# Nanobody design against superoxide dismutase

Target, superoxide dismutase: MAETKLYVLEKLPYDLSALAPAISEQQLTLHYTKHHQAYVTGANAILEKLAKARRENTDLDMKATLKELSFHVGGYRLHALFWENLAPAGNGGGGEPQGALLKAINAEFGSSARFKKEFTQAALSTEGSGWAVLTYCMKTNRLLIMQIEKHNVNVIPGYRILMALDVWEHAYYLDYKNDRAKFIESFWTIVNWDEVNRRLVSHLKP

Starting nanobody, numbered sequentially along the chain: DVQLQESGGGLVQAGGSLRLSCAASGSTSGISIKGWWRQAPGKEREFVARIWSDGSADLADSVKGRFTISIDSAENTLALQMNRLKPEDTAVYYCFAYKGVYYWGQGTQVTVSS

Predicted complex (target, then binder):
């Protein structure tokens, strides 16, 4: 029998202090080492539970099990994407979209400025715990902004996440308290547009 | 367009004080964040301080309690008051303004000698 394949918390692409002041060292430390790690641990516990049931040919409450798996795997993957599409302000972070990404943004939204306005509004208006994301689908050849609830609700099939912004209160409350708008304004100063473009290019077909 | 010009840099002994100013010209309405970054020789740029349009400010841990960022409303200029300077504060200091994109000044040298 194959060993159970488990998730591993990936290393951050930068030091814990590197995103300040947009995300403080304290905020990034807690968010990465506690919240993100907890999603990895929770996902792996469920994967082990599934593997055990398969070895022993026993039943699980699949509705409850898959609901929790979706939540934890979603949390794991969204946080990993989030860290990767950030970089230190003025050193890979901030600026404007370029290249294929800029062309796609212009085609879908009309301009980079219009895209940023719509994405900002989506992030501001996300109810409760959730994410604002930019996505792309090769089949439809278009970009969509989505509001993901929790980590796993309102995901559109076939649309791959290019850029994620965590707007759960745990993502910003230490630094910004209730002022989500300041967090979002600061997010734009640390977006790694090169990574967002690389994700898009990886999905394009000739 | 926004143009930024720093002034007030120079040589100062450790423990001394220096005040930097940043004048903004051009299309300055709608600037949401102003501030300072610095770059020491052979190092990456590092955040120093920022001030939001509502007057609230954030400072880097390395300068808290020593530096103060402010807006001179009479002159409409950004200022950075630097007290109890250390040799580690030696750098080129860049003023910035954010209005949908970043605008940077050309920088002013601050040198702190022992």
């Amino acid at each position: 029998m194959a060993e159970t394949k488990l998730y591993v918390l990936e290393k951050l692409p930068y030091d814990l202090s590197a995103l300040a002041p947009a995300i403080s060292e304290q905020q990034l430390t807690l968010h990465y080492t506690k919240h993100h790690q907890a999603y990895v641990t929770g996902a792996n516990a469920i994967l082990e539970k599934l593997a055990k049931a398969r070895r022993e040919n026993t039943d699980l409450d699949m509705k409850a099990t898959l609901k929790e798996l979706s939540f934890h795997v979603g949390g794991y993957r969204l946080h990993a994407l989030f860290w990767e599409n950030l970089a230190p302000a003025g050193n890979g972070g901030g600026g404007e979209p370029q290249g294929a990404l800029l062309k796609a943004i212009n085609a879908e939204f009309g301009s980079s400025a219009r895209f940023k306005k719509e994405f900002t509004q989506a992030a501001l208006s996300t109810e409760g715990s959730g994410w604002a994301v930019l996505t792309y689908c090769m089949k439809t050849n278009r970009l969509l902004i989505m509001q993901i609830e929790k980590h796993n609700v309102n995901v559109i099939p076939g649309y791959r996440i290019l850029m994620a912004l965590d707007v759960w209160e745990h993502a910003y409350y230490l630094d910004y308290k209730n002022d989500r708008a300041k967090f979002i304004e600061s997010f734009w100063t640390i977006v790694n547009w090169d990574e967002v473009n690389r994700r898009l290019v990886s999905h394009l077909k000739p | 367009d926004v143009q930024l010009q720093e002034s007030g840099g120079g040589l100062v002994q450790a423990g001394g004080s220096l005040r930097l100013s940043c004048a903004a010209s051009g299309s300055t309405s709608g600037i949401s964040i102003k501030g300072w970054w610095r770059q020491a020789p052979g190092k990456e740029r590092e955040f120093v301080a920022r001030i939001w349009s509502d007057g609230s400010a954030d400072l880097a841990d390395s300068v808290k309690g020593r530096f103060t960022i402010s807006i001179d409303s009479a002159e409409n200029t950004l200022a950075l008051q630097m007290n109890r300077l250390k040799p580690e504060d030696t750098a080129v200091y860049y003023c910035f303004a954010y209005k949908g994109v970043y605008y940077w000044g050309q920088g002013t040298q601050v040198t702190v000698s022992s």

All structures and binding outcomes described here are computed, not measured.

## Trial 1: Arg50 to Val, Gly100 to Pro and Tyr102 to Leu

These three replacements rank far worse than the starting nanobody. Originally, Arg50 in CDR2 rests against target Pro21 and hydrogen-bonds to its backbone and to target Tyr176 and Ser186. In CDR3, the Gly100 backbone bonds to target Lys116, while Tyr102 lies against target Thr189. Valine cannot make arginine's bonds, proline constrains the backbone, and leucine lacks a ring. The variant has no reliable predicted pose, and any of these changes could be responsible.

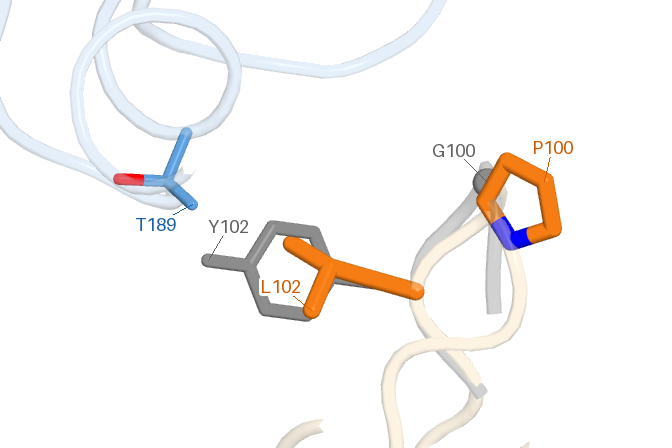
Tyr102 to Leu and Gly100 to Pro are overlaid on the earlier pose near target Thr189, with old side chains gray, new ones orange and target residues blue. The close-ups each come from a single predicted structure, whose polar contacts are dashed; some don't hold up in repeat predictions, and the text doesn't count them.

## Trial 2: Tyr102 to Gly

The variant ranks lower than the starting design. Glycine removes the ring that touches target Thr189 and makes the backbone more flexible. Either effect could matter, though the new contacts are uncertain.

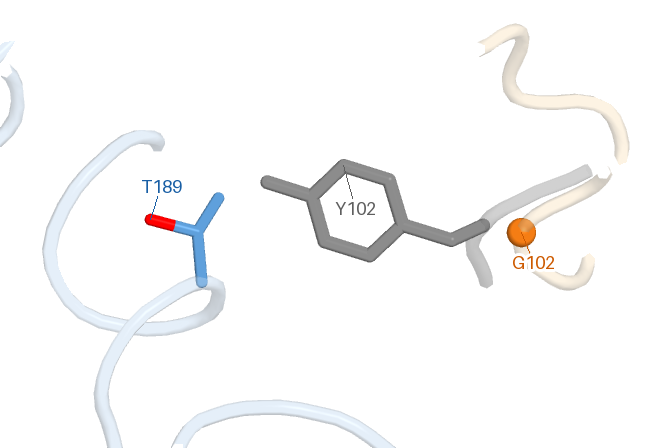
Tyr102 to Gly is overlaid on the earlier pose beside target Thr189.

## Trial 3: Trp52 to Gln, Tyr98 to Arg and Gly100 to Tyr

This combination underperforms badly in silico. Trp52 in CDR2 normally lies against target Lys182 and Glu185, while Tyr98 in CDR3 only grazes target Lys116, Glu185 and Trp188. Both rings give way to flexible polar chains, and position 100 gains bulk. With no dependable model of the complex, the effects cannot be separated.

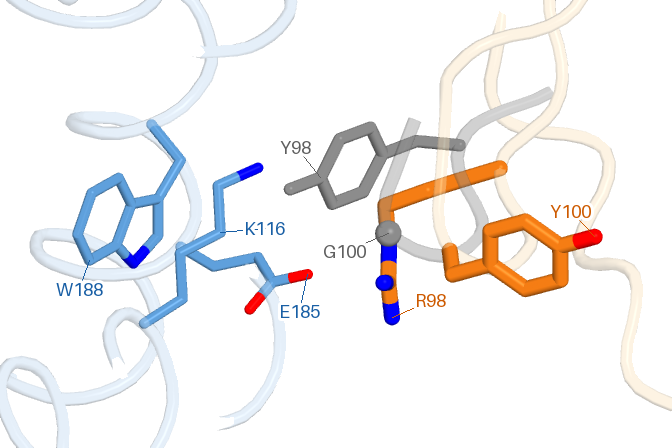
Tyr98 to Arg and Gly100 to Tyr are overlaid on the earlier pose with target Lys116, Glu185 and Trp188.

## Trial 4: Asp58 to Thr

Threonine ranks worse than the original aspartate. Asp58 in CDR2 has no persistent contact with the target, and the variant's placement is uncertain, so contacts do not explain the result.

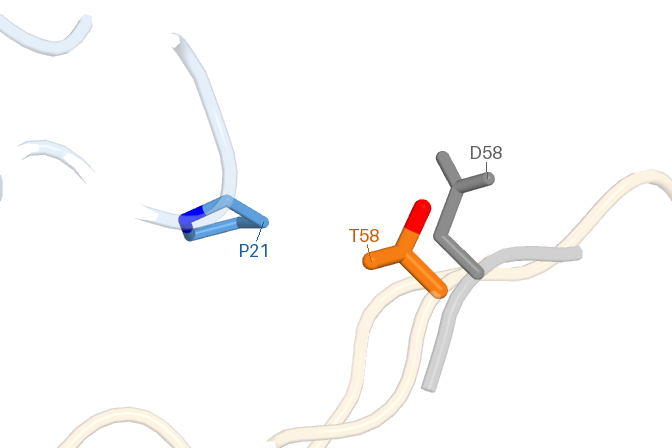
Asp58 to Thr is shown with target Pro21.

## Trial 5: Ser32 to Lys, Tyr98 to Asn and Val101 to Tyr

Together, these replacements rank much lower than the starting design. Ser32 in CDR1 hydrogen-bonds to target Glu185, and Val101 in CDR3 touches target Glu96. Both become larger as position 98 loses its ring. Lysine could in principle pair with the glutamate, but no trustworthy pose emerges to support that.

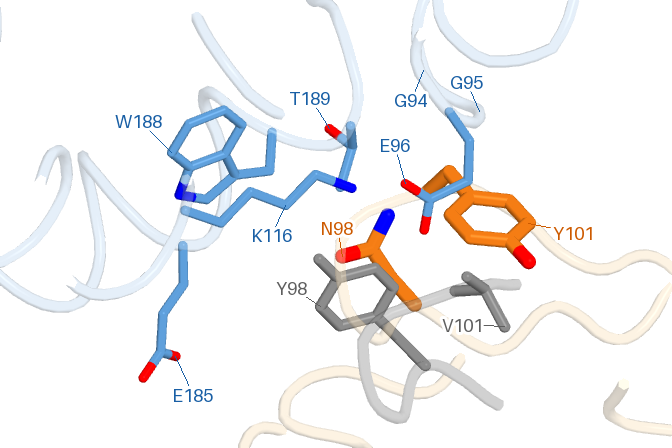
Val101 to Tyr and Tyr98 to Asn are shown with target residues including Glu96, Trp188 and Thr189.

## Trial 6: Arg50 to Leu

Leucine here ranks far worse, and its contacts cannot be assigned with confidence. It could offer a nonpolar surface to target Pro21, but cannot reproduce arginine's hydrogen bonds to that residue's backbone or to target Tyr176 and Ser186. Losing this network probably explains the drop.

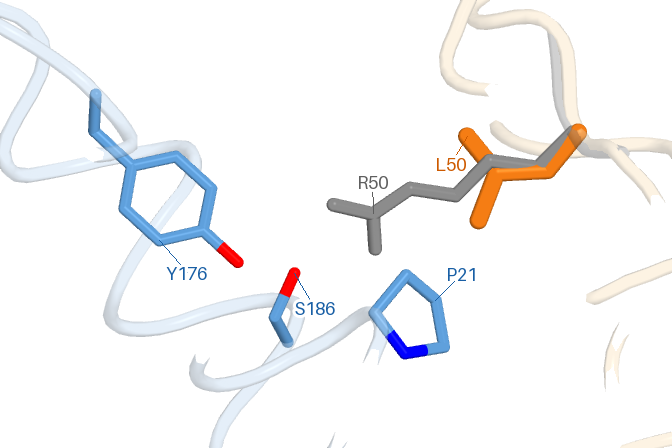
Arg50 to Leu is overlaid on the earlier pose with target Pro21, Tyr176 and Ser186.

## Trial 7: Gly100 to Tyr

On its own, this replacement underperforms by a wide margin. Glycine reaches target Lys116 through its backbone, whereas the tyrosine variant has no convincing placement. A large ring may be hard to accommodate in this part of CDR3.

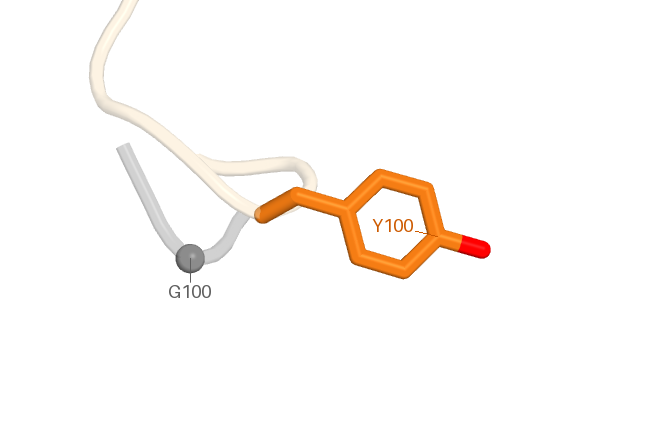
Gly100 to Tyr is overlaid on the earlier pose, with no target residue close enough to be drawn.

## Trial 8: Ser32 to Arg and Asp54 to Ser

The pair ranks far below the starting design, leaving the binding geometry unresolved. Asp54 in CDR2 forms a salt bridge with target Lys182, which neutral serine cannot preserve. Arginine also puts a long chain where the small Ser32 meets target Glu185. Either change could be costly.

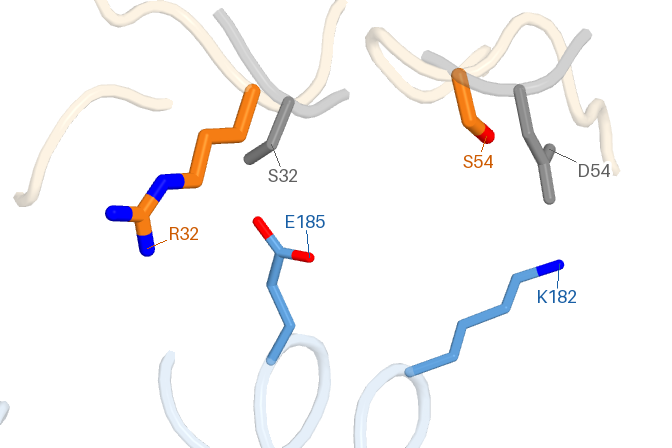
Ser32 to Arg and Asp54 to Ser are shown with target Lys182 and Glu185.

## Trial 9: Arg50 to Glu, Tyr98 to Lys and Tyr102 to Thr

A much lower ranking follows, without a credible pose. Glutamate reverses the charge at position 50 and cannot donate a hydrogen bond to the backbone of target Pro21. The rings near target Trp188 and Thr189 disappear too, so several losses may contribute.

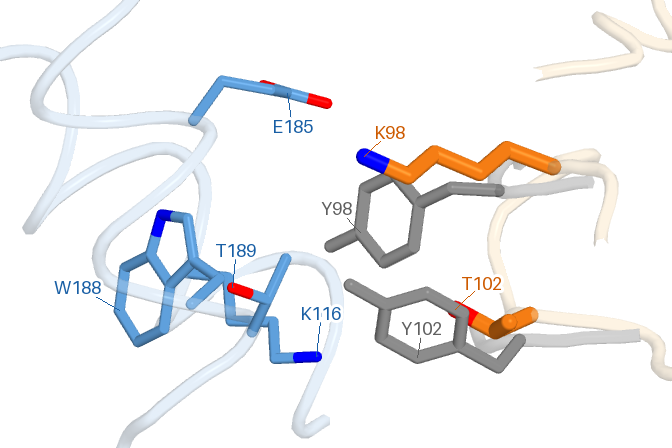
Tyr98 to Lys and Tyr102 to Thr are overlaid on the earlier pose with target Lys116, Glu185, Trp188 and Thr189.

## Trial 10: Arg50 to Ala

The alanine variant ranks far worse and cannot be placed reliably. Its methyl group has neither arginine's reach nor its hydrogen-bond donors. Since both small alanine and larger leucine underperform, the polar bonds to target Pro21, Tyr176 and Ser186 seem to matter beyond simply filling space.

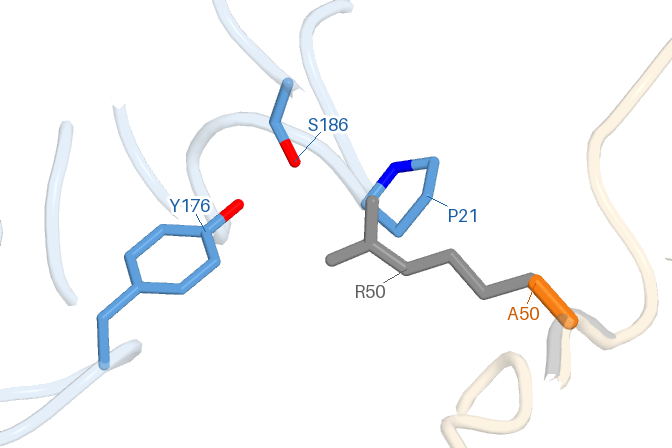
Arg50 to Ala is overlaid on the earlier pose with target Pro21, Tyr176 and Ser186.

## Trial 11: Tyr98 to Asn

Asparagine alone ranks much lower than tyrosine. The original light contacts with target Lys116, Glu185 and Trp188 hardly explain so large a loss, and the new ones are uncertain. The ring may help shape CDR3. None of the replacements so far is retained.

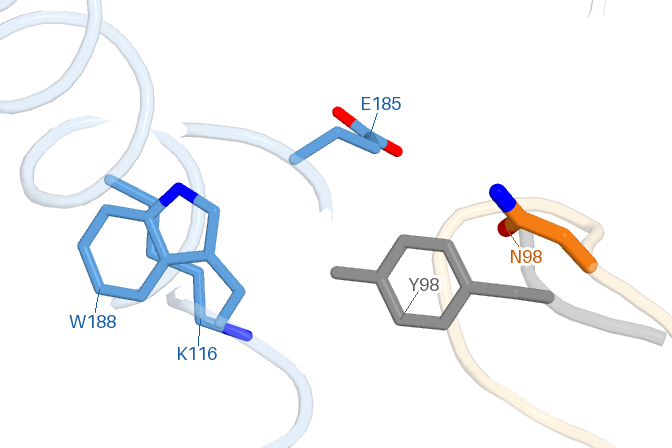
Tyr98 to Asn is overlaid on the earlier pose with target Lys116, Glu185 and Trp188.

## Trial 12: Val101 to Arg and Tyr102 to Phe

This pair outperforms the starting design in silico, and both replacements are carried forward. Phe102 keeps tyrosine's contact with target Thr189 while shedding the hydroxyl. Arg101 only brushes target Glu96, which valine rested against, and forms no salt bridge. General attraction to that acidic residue or a less polar ring might help, but neither replacement can be credited alone.

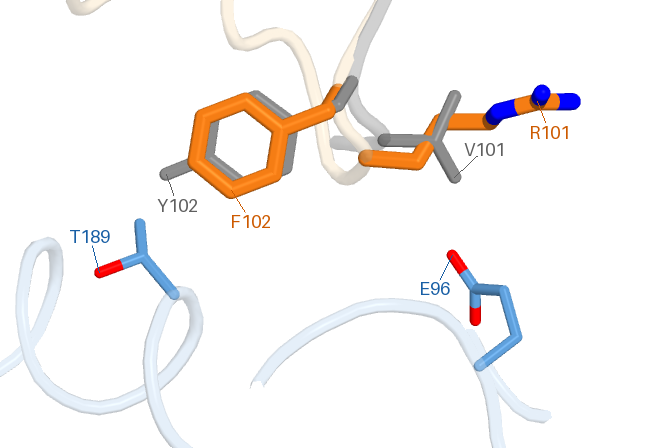
Tyr102 to Phe and Val101 to Arg are shown with target Glu96 and Thr189.

## Trial 13: Gly100 to Asn

Asparagine ranks higher than the best design so far and is kept. The backbone bond to target Lys116 gives way to a hydrogen bond with target Glu96, and the nanobody's Tyr98 gains one to the backbone of target Gly95. A compact amide, able to donate to a carboxylate, appears to suit this target loop better than the bulky tyrosine tried earlier.

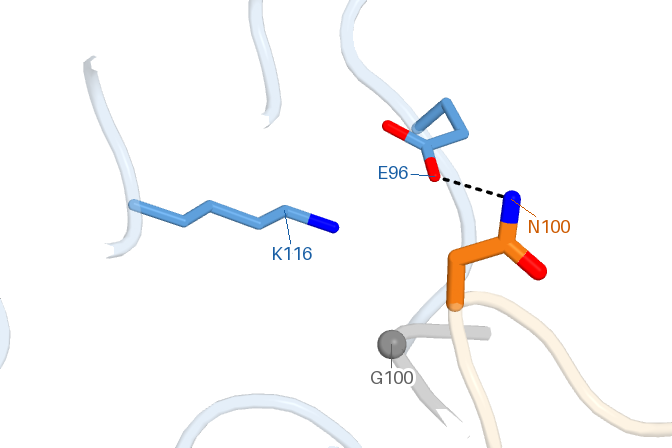
Gly100 to Asn is shown with target Glu96 and Lys116.

## Trial 14: Ile33 to Lys and Phe102 to Tyr

Against the best design so far, this variant ranks far worse and is dropped. Ile33 in CDR1 presses against target Glu185, while Phe102 now contacts target Ala89, Gly90 and Thr189. Both positions become more polar, and no clear pose remains. Tyrosine was compatible with the starting complex, which casts suspicion on lysine, but the trial does not isolate it.

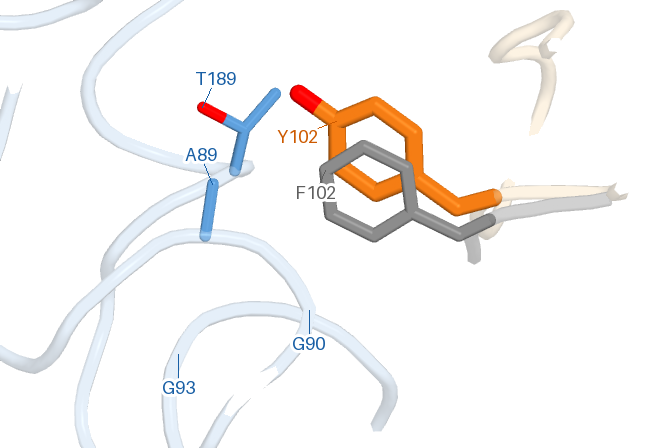
Phe102 to Tyr is overlaid on the earlier pose with target Ala89, Gly90, Gly93 and Thr189.

## Trial 15: Asp58 to His

Histidine underperforms heavily against the best design so far, so aspartate stays. The new ring makes only a glancing contact with target Pro21. Elsewhere in the nanobody, Trp52 gains a hydrogen bond to target Glu185, but Ser32 loses its bond to that residue and Ser56 loses one to target Lys182. As threonine also ranks lower, Asp58 may support the interface indirectly by organizing CDR2.

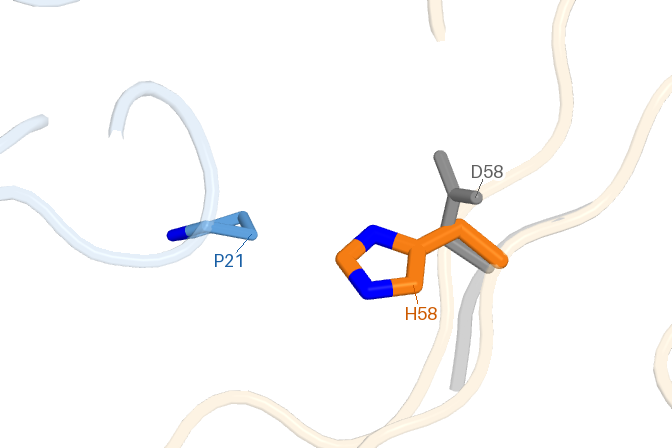
Asp58 to His is shown with target Pro21.

## Trial 16: Ser32 to Ala, Trp52 to Phe and Tyr98 to Phe

These replacements rank better than the best design so far, and all are retained. Ala32 gives up serine's hydrogen bond and scarcely reaches target Glu185, but the nanobody's Ser53 now bonds to that glutamate through both backbone and side chain. Phe52 keeps tryptophan's contacts with target Lys182 and Glu185 and adds target Tyr176.

Phe98 loses the hydrogen bonds that tyrosine by now makes to target Trp188 and the Gly95 backbone, and instead lies against target Gly94, Trp188 and Thr189. Closer ring packing may offset the lost bonds, although the gain belongs to the three replacements together.

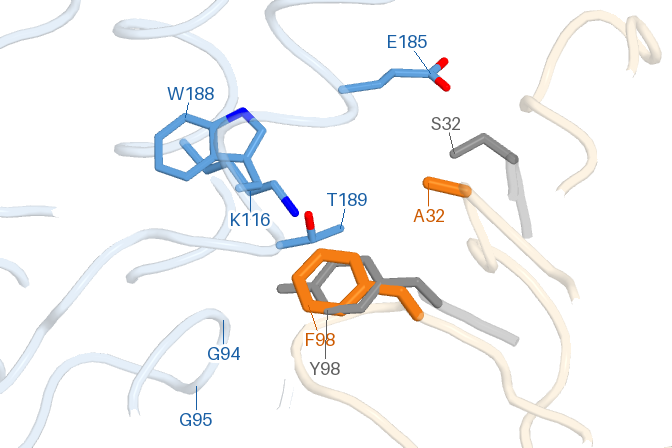
Tyr98 to Phe and Ser32 to Ala are shown with target residues including Gly94, Glu185, Trp188 and Thr189.

## The resulting design

The best design overall combines Ser32 to Ala, Trp52 to Phe, Tyr98 to Phe, Gly100 to Asn, Val101 to Arg and Tyr102 to Phe. It ranks far better than the start, and its interface is predicted with confidence.

Final nanobody: DVQLQESGGGLVQAGGSLRLSCAASGSTSGIAIKGWWRQAPGKEREFVARIFSDGSADLADSVKGRFTISIDSAENTLALQMNRLKPEDTAVYYCFAFKNRFYWGQGTQVTVSS

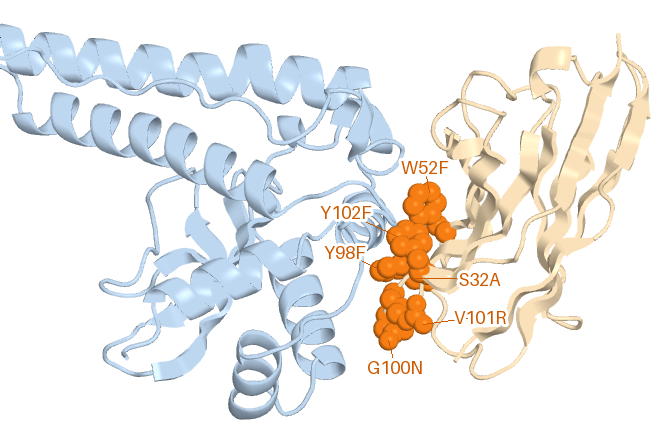
The final complex shows the target in pale blue, the nanobody in pale orange and the side chains that differ from the start as orange spheres.

## What the predictions favor for this target

The predictions favor arginine at nanobody position 50, bonding to target Tyr176, Ser186 and the Pro21 backbone. Framework residues complete this region: Trp37 and Phe47 lie against target Pro21, and Arg45 bonds to the backbone of target Ala89.

Along the target helix bearing Lys182 and Glu185, the modelled nanobody combines packing from Ile33 and Phe52 with short polar side chains. Ser53 bonds to the glutamate, while Ser56 and Asp54 engage the lysine, although Asp54 also sits near the like charge of target Asp179.

In CDR3, the predictions favor aromatic rings at positions 98 and 102, covering target Trp188, Thr189 and the neighboring glycine-rich loop. Position 100 suits a compact hydrogen-bond donor for target Glu96. Arg101 rests against target Gly95, though its own contribution is untested.

The predictions argue against replacing Arg50, removing either of those CDR3 rings, placing a bulky ring at position 100 or changing Asp58, despite its lack of direct contacts. Long basic side chains at positions 32 and 33 also look unpromising beside target Glu185, though they are tested only in combination with other replacements.